Binder design against an SDR family oxidoreductase

The target is an SDR family NAD(P)-dependent oxidoreductase from Chloroflexota.

Target sequence: MDTILITGATDGLGLALARHYLPTAERLILVGRRAFRDVPLTGFDPNAYCRVDLAHANGAEVIDNWLEARNIRHLDLLIHNAGTGYYGAIDRQPWTDIEQLVAVNVWAPIALTRQLLPCLHKRQGKVVFISSVAAMLPTPHYAVYGATKAALDGFARSLRVEMKGAIDVQIIHPGAARTGMHAKSGISREVMDWERFPPAEIVAQKIAKAITTKKPSVTIGVGNSLLGFAGLYLSRVIDRVMQRRQR

Starting minibinder sequence: MRYNLRFESEEDFRAFLRDARRNPTEENFEALLDILEDVLVDDDPPFDFDPDSDSDDPEYREALRLLLFALRVAEFILDALERRRRRRRRR

Predicted starting complex, target first:
């Protein structure tokens, strides 16, 4: 009997998560910036789609008003999956792209969590932050992206302690997933062979399994879990490995 | 040179790590870095491992401890190579 809201639900990992919950959620609310007719949401209810650009400062208010207008006053599960990326050297990344990256990846999930806290409290609900191994893995050309995911980790950890179990707060660190995003970014296959990445549907299944647990933080994959332990120490070896990849 | 080492068991990998620690050569260091790259970037340990296991499984915890040991061996070798290079410079 779950009322579920997913941000960034219109392609990639978010769409895979939406498809996973569609047959079982009592109410599945999808958030995306594009018009419903322009997204691959075949089989989804158009009236359950909230169109909003999360780069815009009032996005959280728009979502809250959308819910109020439909008498939706509780959430069992809130999944913060919306995010954008940028691949490139820091001195080549335009300032406007940096601002948008921070707005979508950091500001929006903070503002939305804050805005919807009463809805989550009513059901002792769960908020899930889809982070990334990039928060922990020093990946060249993803410096701002990695920083935004590390910021999200910090927010979620502090919020979890503040809530004292009144709301379940979970961080999930997936590795890379095979989507269209890498090809759109202009990354050559010689730099990153994204066809070796697991399909988004498989990653979404593992995320959905993690969401059923009470674990406060879940990393998808044993190799990716090594980063969590190594991230407590500055490691010259990890830096050396990552530098070798970019040569 | 890229090393594509795979091991039939965790014990075989542990034996490789013990040998690399005893023999801290450039060759062993580069081989271990190739292994660690596969682990850190591709989530691909150099031995058979159930990718559906999680931290509640003893096999997961054992694999993670072994991978942590691999990282520490790599750091040990790096330190040894740097000490050797410093001694050569003083001559």
């Amino acid at each position: 009997m779950d009322t579920i809201l997913i941000t960034g639900a219109t392609d990639g990992l978010g769409l895979a998560l939406a498809r996973h919950y569609l047959p079982t959620a009592e109410r599945l609310i999808l958030v995306g910036r594009r018009a419903f007719r322009d997204v691959p949401l075949t089989g989804f209810d158009p009236n359950a789609y909230c169109r909003v650009d999360l780069a815009h400062a009032n996005g959280a208010e728009v979502i809250d008003n959308w819910l109020e207008a439909r008498n939706i006053r509780h959430l069992d599960l809130l999944i913060h999956n919306a995010g954008t990326g940028y691949y490139g050297a820091i001195d080549r990344q335009p300032w406007t792209d940096i601002e948008q990256l921070v707005a979508v990846n950091v500001w929006a999930p903070i503002a939305l969590t804050r805005q919807l806290l009463p809805c989550l409290h009513k059901r002792q609900g769960k908020v899930v932050f889809i982070s990334s191994v990039a928060a922990m893995l020093p990946t060249p050309h993803y410096a701002v992206y990695g920083a935004t995911k590390a910021a999200l980790d910090g927010f979620a950890r502090s919020l979890r302690v503040e809530m004292k179990g009144a709301i379940d707060v979970q961080i999930i660190h997936p590795g890379a997933a095979r989507t269209g995003m890498h090809a759109k970014s202009g990354i050559s296959r010689e730099v990153m062979d994204w066809e070796r990445f697991p399909p988004a549907e498989i990653v979404a299944q593992k995320i959905a399994k993690a969401i059923t647990t009470k674990k406060p933080s879940v990393t998808i994959g044993v190799g990716n879990s090594l980063l969590g332990f190594a991230g407590l120490y500055l490691s010259r070896v990890i830096d050396r490995v990552m530098q070798r990849r970019q040569r | 040179m890229r090393y594509n080492l795979r091991f039939e068991s965790e014990e075989d990998f542990r034996a490789f790590l013990r040998d690399a620690r005893r023999n801290p050569t450039e060759e062993n260091f580069e081989a271990l870095l190739d292994i660690l790259e596969d682990v850190l970037v591709d989530d691909d340990p150099p031995f058979d491992f159930d990718p559906d296991s999680d931290s509640d499984d003893p096999e997961y915890r054992e694999a993670l401890r072994l991978l942590l040991f691999a990282l520490r061996v790599a750091e040990f070798i790096l330190d040894a190579l740097e000490r050797r290079r410093r001694r050569r410079r003083r001559r």

Every structure here is computed, and every outcome comes from comparing predicted interfaces rather than from measurement.

Q: In the binder's third helix, L68 rests against target L226 and F229, and L78 against target R236. Would L68Y with L78I make predicted binding worse or better?

A: Better, and this becomes the working design. The pose shifts, and both positions keep their partners while Y68 adds target L234 and I78 adds target V237. Wider hydrophobic coverage probably helps, though neither substitution can be credited alone.

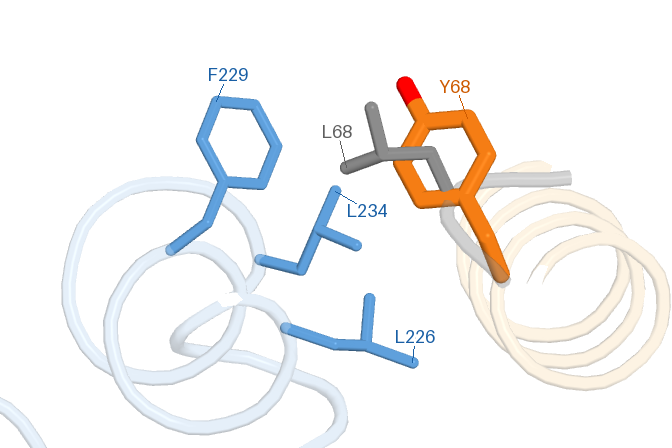
L68Y beside target L226, F229 and L234, with the old side chain gray, the new one orange and target residues blue. In every panel, a dashed line is a polar contact in that particular model; the discussion ignores those that don't recur across predictions.

Q: Binder E37, in the second helix, forms salt bridges with target R244 and R245. Is E37D expected to make the binder stickier?

A: No, it is predicted to be far less sticky and is dropped. No reliable pose emerges. Aspartate keeps the charge but is one carbon shorter, so reach may matter here.

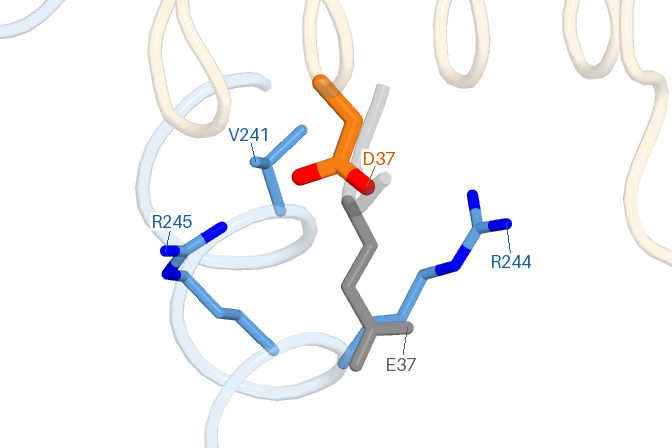
E37D beside target V241, R244 and R245.

Q: Binder V41, in the second helix, touches target M242 and R245, with a backbone hydrogen bond to the latter. Does V41F favour or disfavour modelled binding?

A: It strongly disfavours it, so valine stays. The candidate cannot be placed with confidence, perhaps because the ring needs more room than this site offers.

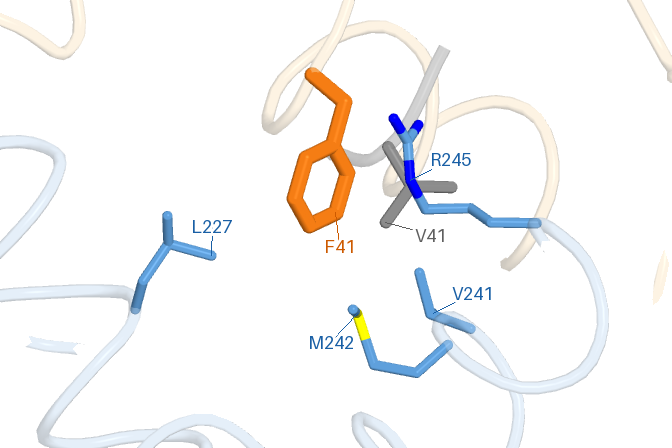
V41F among target L227, V241, M242 and R245.

Q: In the binder's third helix, R61 meets target V222, and I78 meets target R236 and V237. What do R61Y and I78V do to predicted binding?

A: They weaken it greatly, and neither is kept. Y61 finds no stable partner, V78 loses target V237, and binder V41 leaves target M242. Thinner hydrophobic packing is a plausible cause, with either substitution possibly responsible.

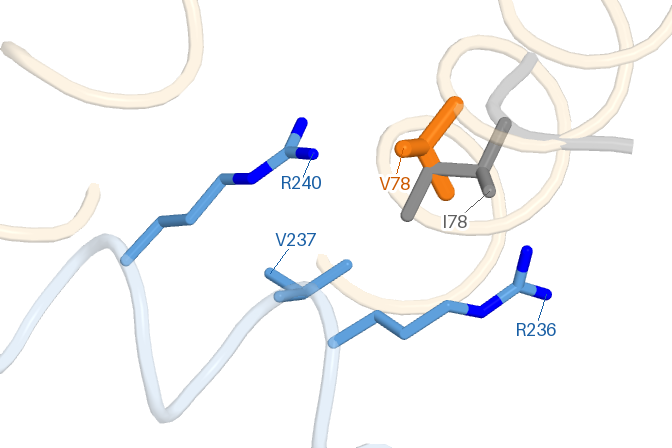
I78V beside target R236, V237 and R240.

Q: In the binder's second helix, E30 pairs with target R244 and L40 touches target L227, while loop residue S55 has no lasting contact. Where does a candidate with E30L, L40M and S55P stand against the working design in predicted binding?

A: Ahead, and all three carry forward. In a shifted pose, M40 spans target L226, L227 and V241, whereas L30 only grazes target R244 and P55 only grazes target K215. Flexible methionine may fit this hydrophobic patch well enough to offset the lost salt bridge, but its effect is not isolated.

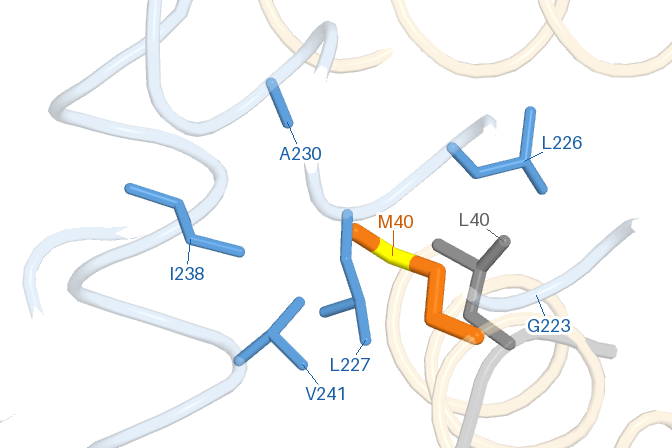
L40M near target L226, L227 and V241, with the old binder laid onto the new pose.

Q: Binder L30 grazes target R244. In the third helix, L71 lies against target L226, A230 and L234, and I78 against target R236 and V237. Would L30F, L71I and I78Q make computed binding worse or better?

A: Far worse, and the working design stands. With no dependable pose, contacts cannot explain the loss. Branching near the backbone at 71 or a polar amide at 78 might disturb the packing.

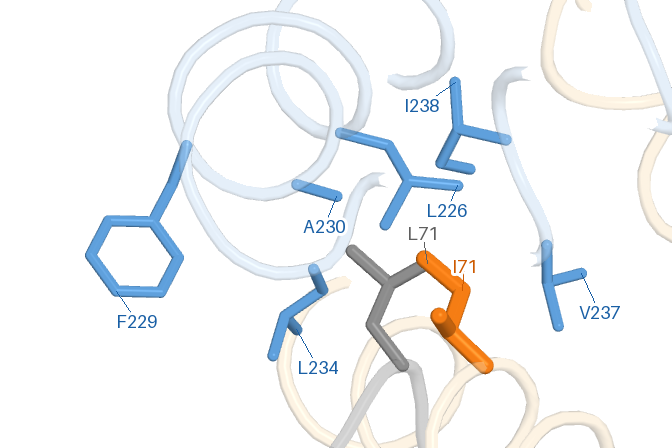
L71I among target L226, A230, L234 and V237.

Q: Binder E37 touches target V241 and bridges to target R244 and R245, while binder P55 brushes target K215. Are E37D and P55V likely to make the binder stickier?

A: No, the prediction is far less sticky, and both are discarded. The pose is again uncertain. Since E37D alone fared similarly earlier, the shortened acid may be explanation enough.

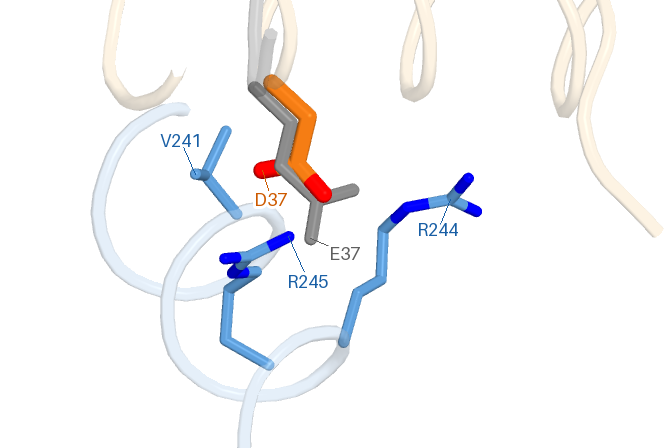
E37D near target V241, R244 and R245, with the candidate laid onto the earlier design's pose.

Q: Binder M40 covers target L226, L227 and V241, and binder I78 covers target R236 and V237. Do M40F and I78L favour or disfavour predicted binding?

A: They disfavour it and are set aside. F40 adds target I238, but L78 loses target V237, and binder E37 loses its salt bridge to target R244. Those losses may outweigh what the rigid ring gains.

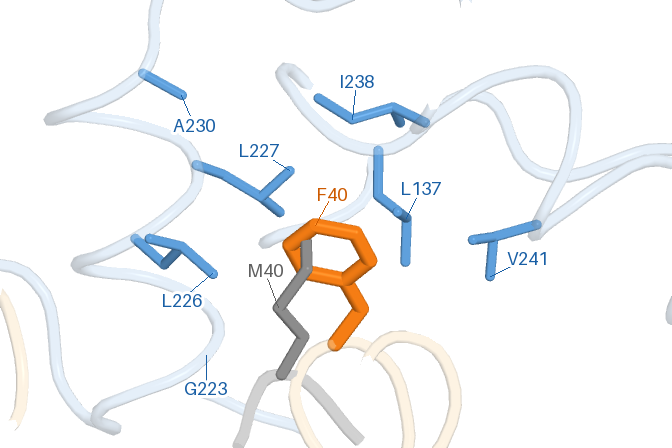
M40F among target L226, L227, I238 and V241.

Q: Binder L67, in the third helix, leans on target L226. What does L67F do to modelled binding?

A: It strengthens it and joins the working design. F67 retains target L226 and reaches target V222, although binder R72 loses its packing against target F229. The broad ring probably helps by covering both aliphatic side chains at once.

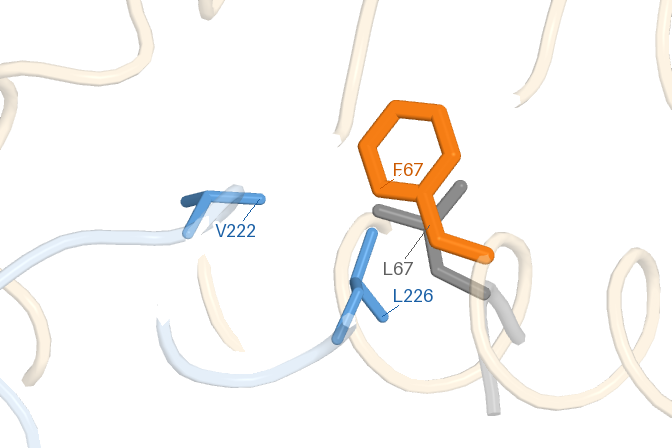
L67F beside target V222 and L226.

Q: The binder's second-helix D42 pairs with target R245, its loop P51 touches target V222, and its L71 sits against target L226, A230 and L234. Where do D42T, P51I and L71Y put predicted binding relative to the working design?

A: Far behind, so none is adopted. No trustworthy pose is available to explain why. A lost charge pair, a loosened loop and crowding by tyrosine are all possibilities.

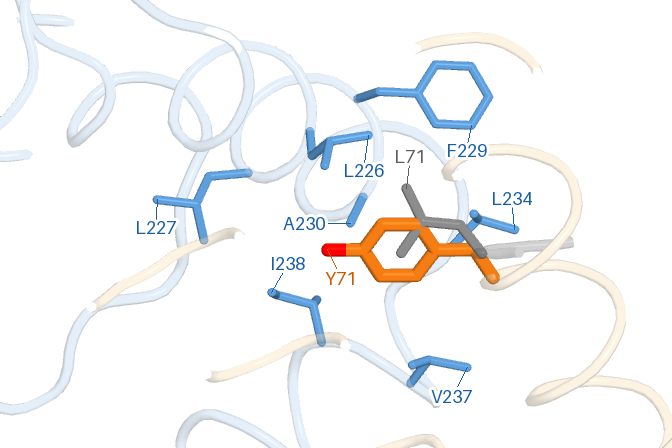
L71Y among target L226, A230, L234 and I238.

Q: The binder's second-helix L36 skims target V237 and V241. In its third helix, R72 skims target F229 and L234, and E75 touches target L234 while pairing with target R236. Would L36I, R72K and E75D make predicted binding worse or better?

A: Far worse, and the working design is unchanged. I36 remains marginal, K72 settles against target F229, and D75 keeps its partners while adding target V237 and a backbone hydrogen bond to R236. Binder L33 loses target R240, but the contacts do not readily explain so large a drop.

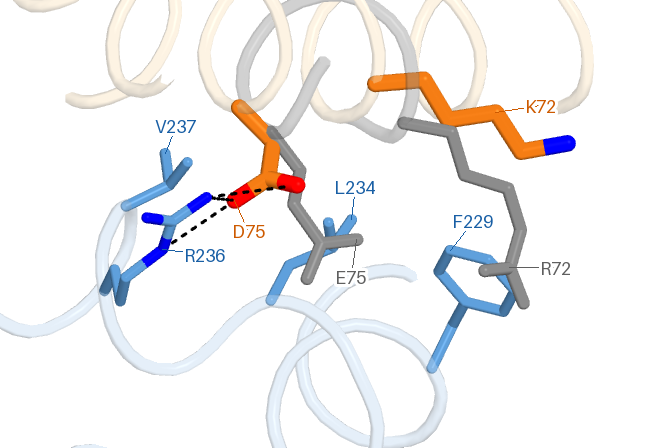
E75D and R72K beside target F229, L234, R236 and V237.

Q: Binder M40 now rests on target L226 and L227. Is M40R expected to make the binder stickier?

A: No, far less sticky by prediction, so methionine stays. The pose shifts, R40 lies near target R196, and binder E37 loses its salt bridge to target R245. Trading hydrophobic packing for repulsion between positive charges is the likely cost.

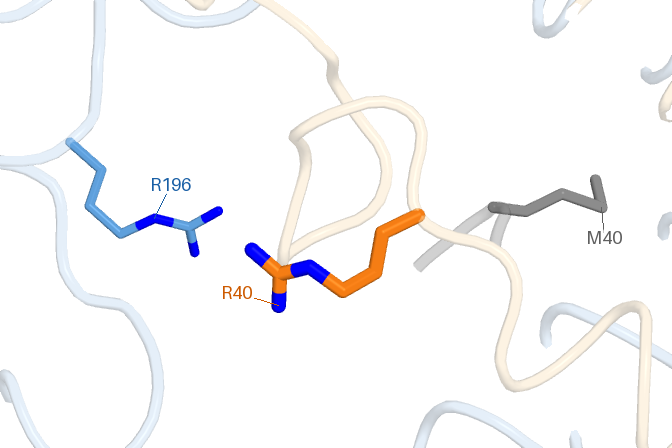
M40R near target R196, with the old binder laid onto the new pose.

Q: Binder Y68 contacts target L226 and F229, while binder E75 contacts target L234 and pairs with target R236. Do Y68F and E75K favour or disfavour computed binding?

A: They disfavour it, and neither carries forward. F68 keeps its partners and adds target S225, while K75 still touches target L234 but brings a positive charge near R236. The charge reversal seems the likelier cause, though the missing hydroxyl could contribute.

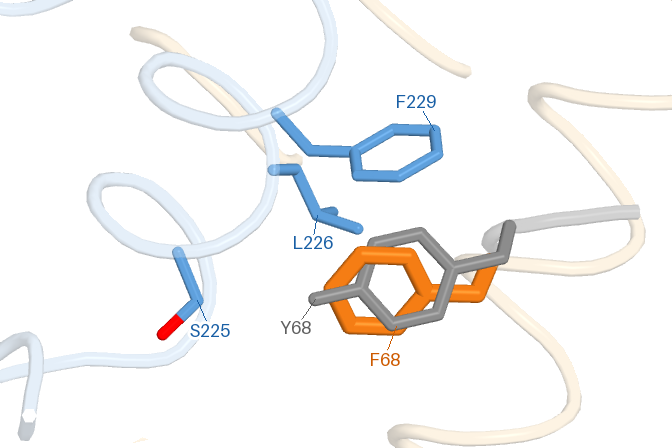
Y68F beside target S225, L226 and F229.

Q: Binder L30 makes only glancing contact with target R244, as does third-helix L64 with target V222, S225 and L226. What do L30E and L64M do to predicted binding?

A: They strengthen it, and both enter the working design. E30 restores the original salt bridge to target R244, and M64 nestles against target V222 and L226. Charge pairing, methionine's longer reach or both may account for the gain.

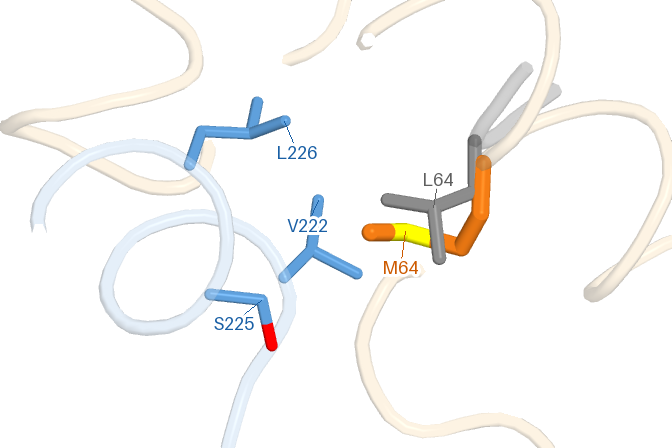
L64M beside target V222, S225 and L226.

Q: Along the binder's third helix, F67 covers target V222 and L226, A74 touches target V237, and D79 pairs with target R236. Where does a candidate with F67M, A74S and D79E stand in predicted binding?

A: Behind the working design, which is retained. M67 loses target V222, and polar S74 scarcely meets target V237, while E79 keeps the salt bridge and lies against R236. Reduced hydrophobic contact is a plausible reason, consistent with the earlier gain from L67F.

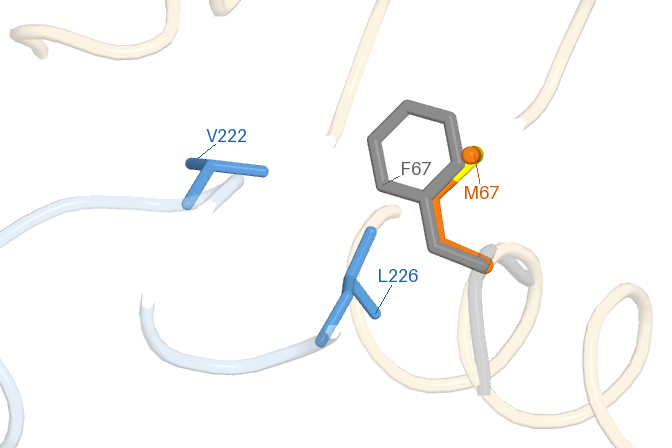
F67M beside target V222 and L226.

Q: Binder E75 rests on target L234 and forms a salt bridge with target R236. Would E75N make modelled binding worse or better?

A: Neither, it seems, and the working design keeps glutamate. N75 still touches target L234 and hydrogen bonds to R236, though binder L71 loses L234. A neutral polar group may suffice because binder D79 and E82 also pair with that arginine.

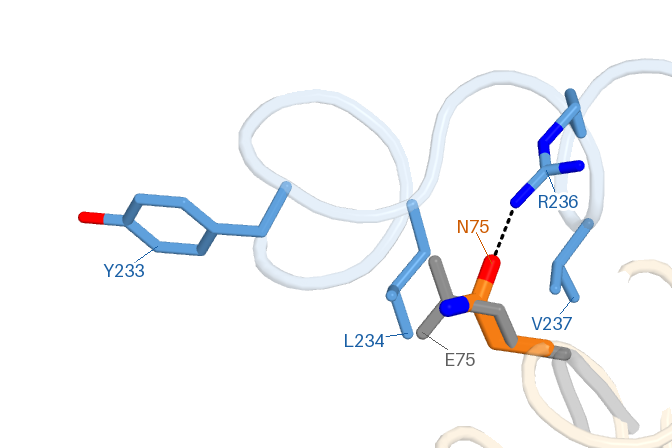
E75N beside target Y233, L234, R236 and V237.

The best design overall carries L40M, S55P, L64M, L67F, L68Y and L78I, with glutamate restored at position 30. It is predicted to bind far better than the starting design, and its interface is modelled with confidence.

Final sequence: MRYNLRFESEEDFRAFLRDARRNPTEENFEALLDILEDVMVDDDPPFDFDPDSDPDDPEYREAMRLFYFALRVAEFIIDALERRRRRRRRR

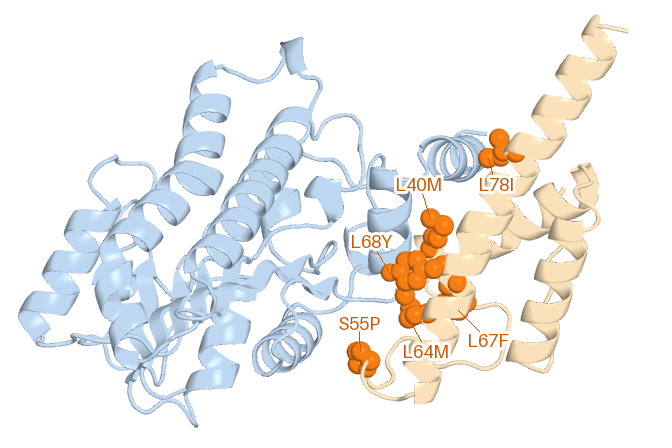
The final complex, with the target pale blue, the binder pale orange and side chains that differ from the start as orange spheres.

The predictions favour a binder that covers the target's hydrophobic surface from V222 to V241 with well-fitted side chains. Binder M64 and F67 share target V222 and L226, with the ring at 67 having the clearest individual support. Binder M40 spans target L226, L227 and V241, aromatic Y68 meets target F229, and L71 reaches target A230 and L234. Small A74 and branched I78 cover target V237. Most of these preferences come from combined substitutions and remain tentative.

Around that surface, the predictions favour acids facing the target's positive charges. Binder E30, D34 and E37 meet target R244, with E37 also reaching target R245. Binder E75, D79 and E82 meet target R236, although asparagine serves about as well at 75. The binder's loop residues D52, D54 and D56 face target K206, K209 and K215.

The clearest things to avoid in the binder are a shorter acid at 37, a bulky ring at 41 and arginine at 40, each predicted to weaken binding greatly on its own. With less certainty, the predictions also argue against a positive charge at 75 and against replacing L71 or I78.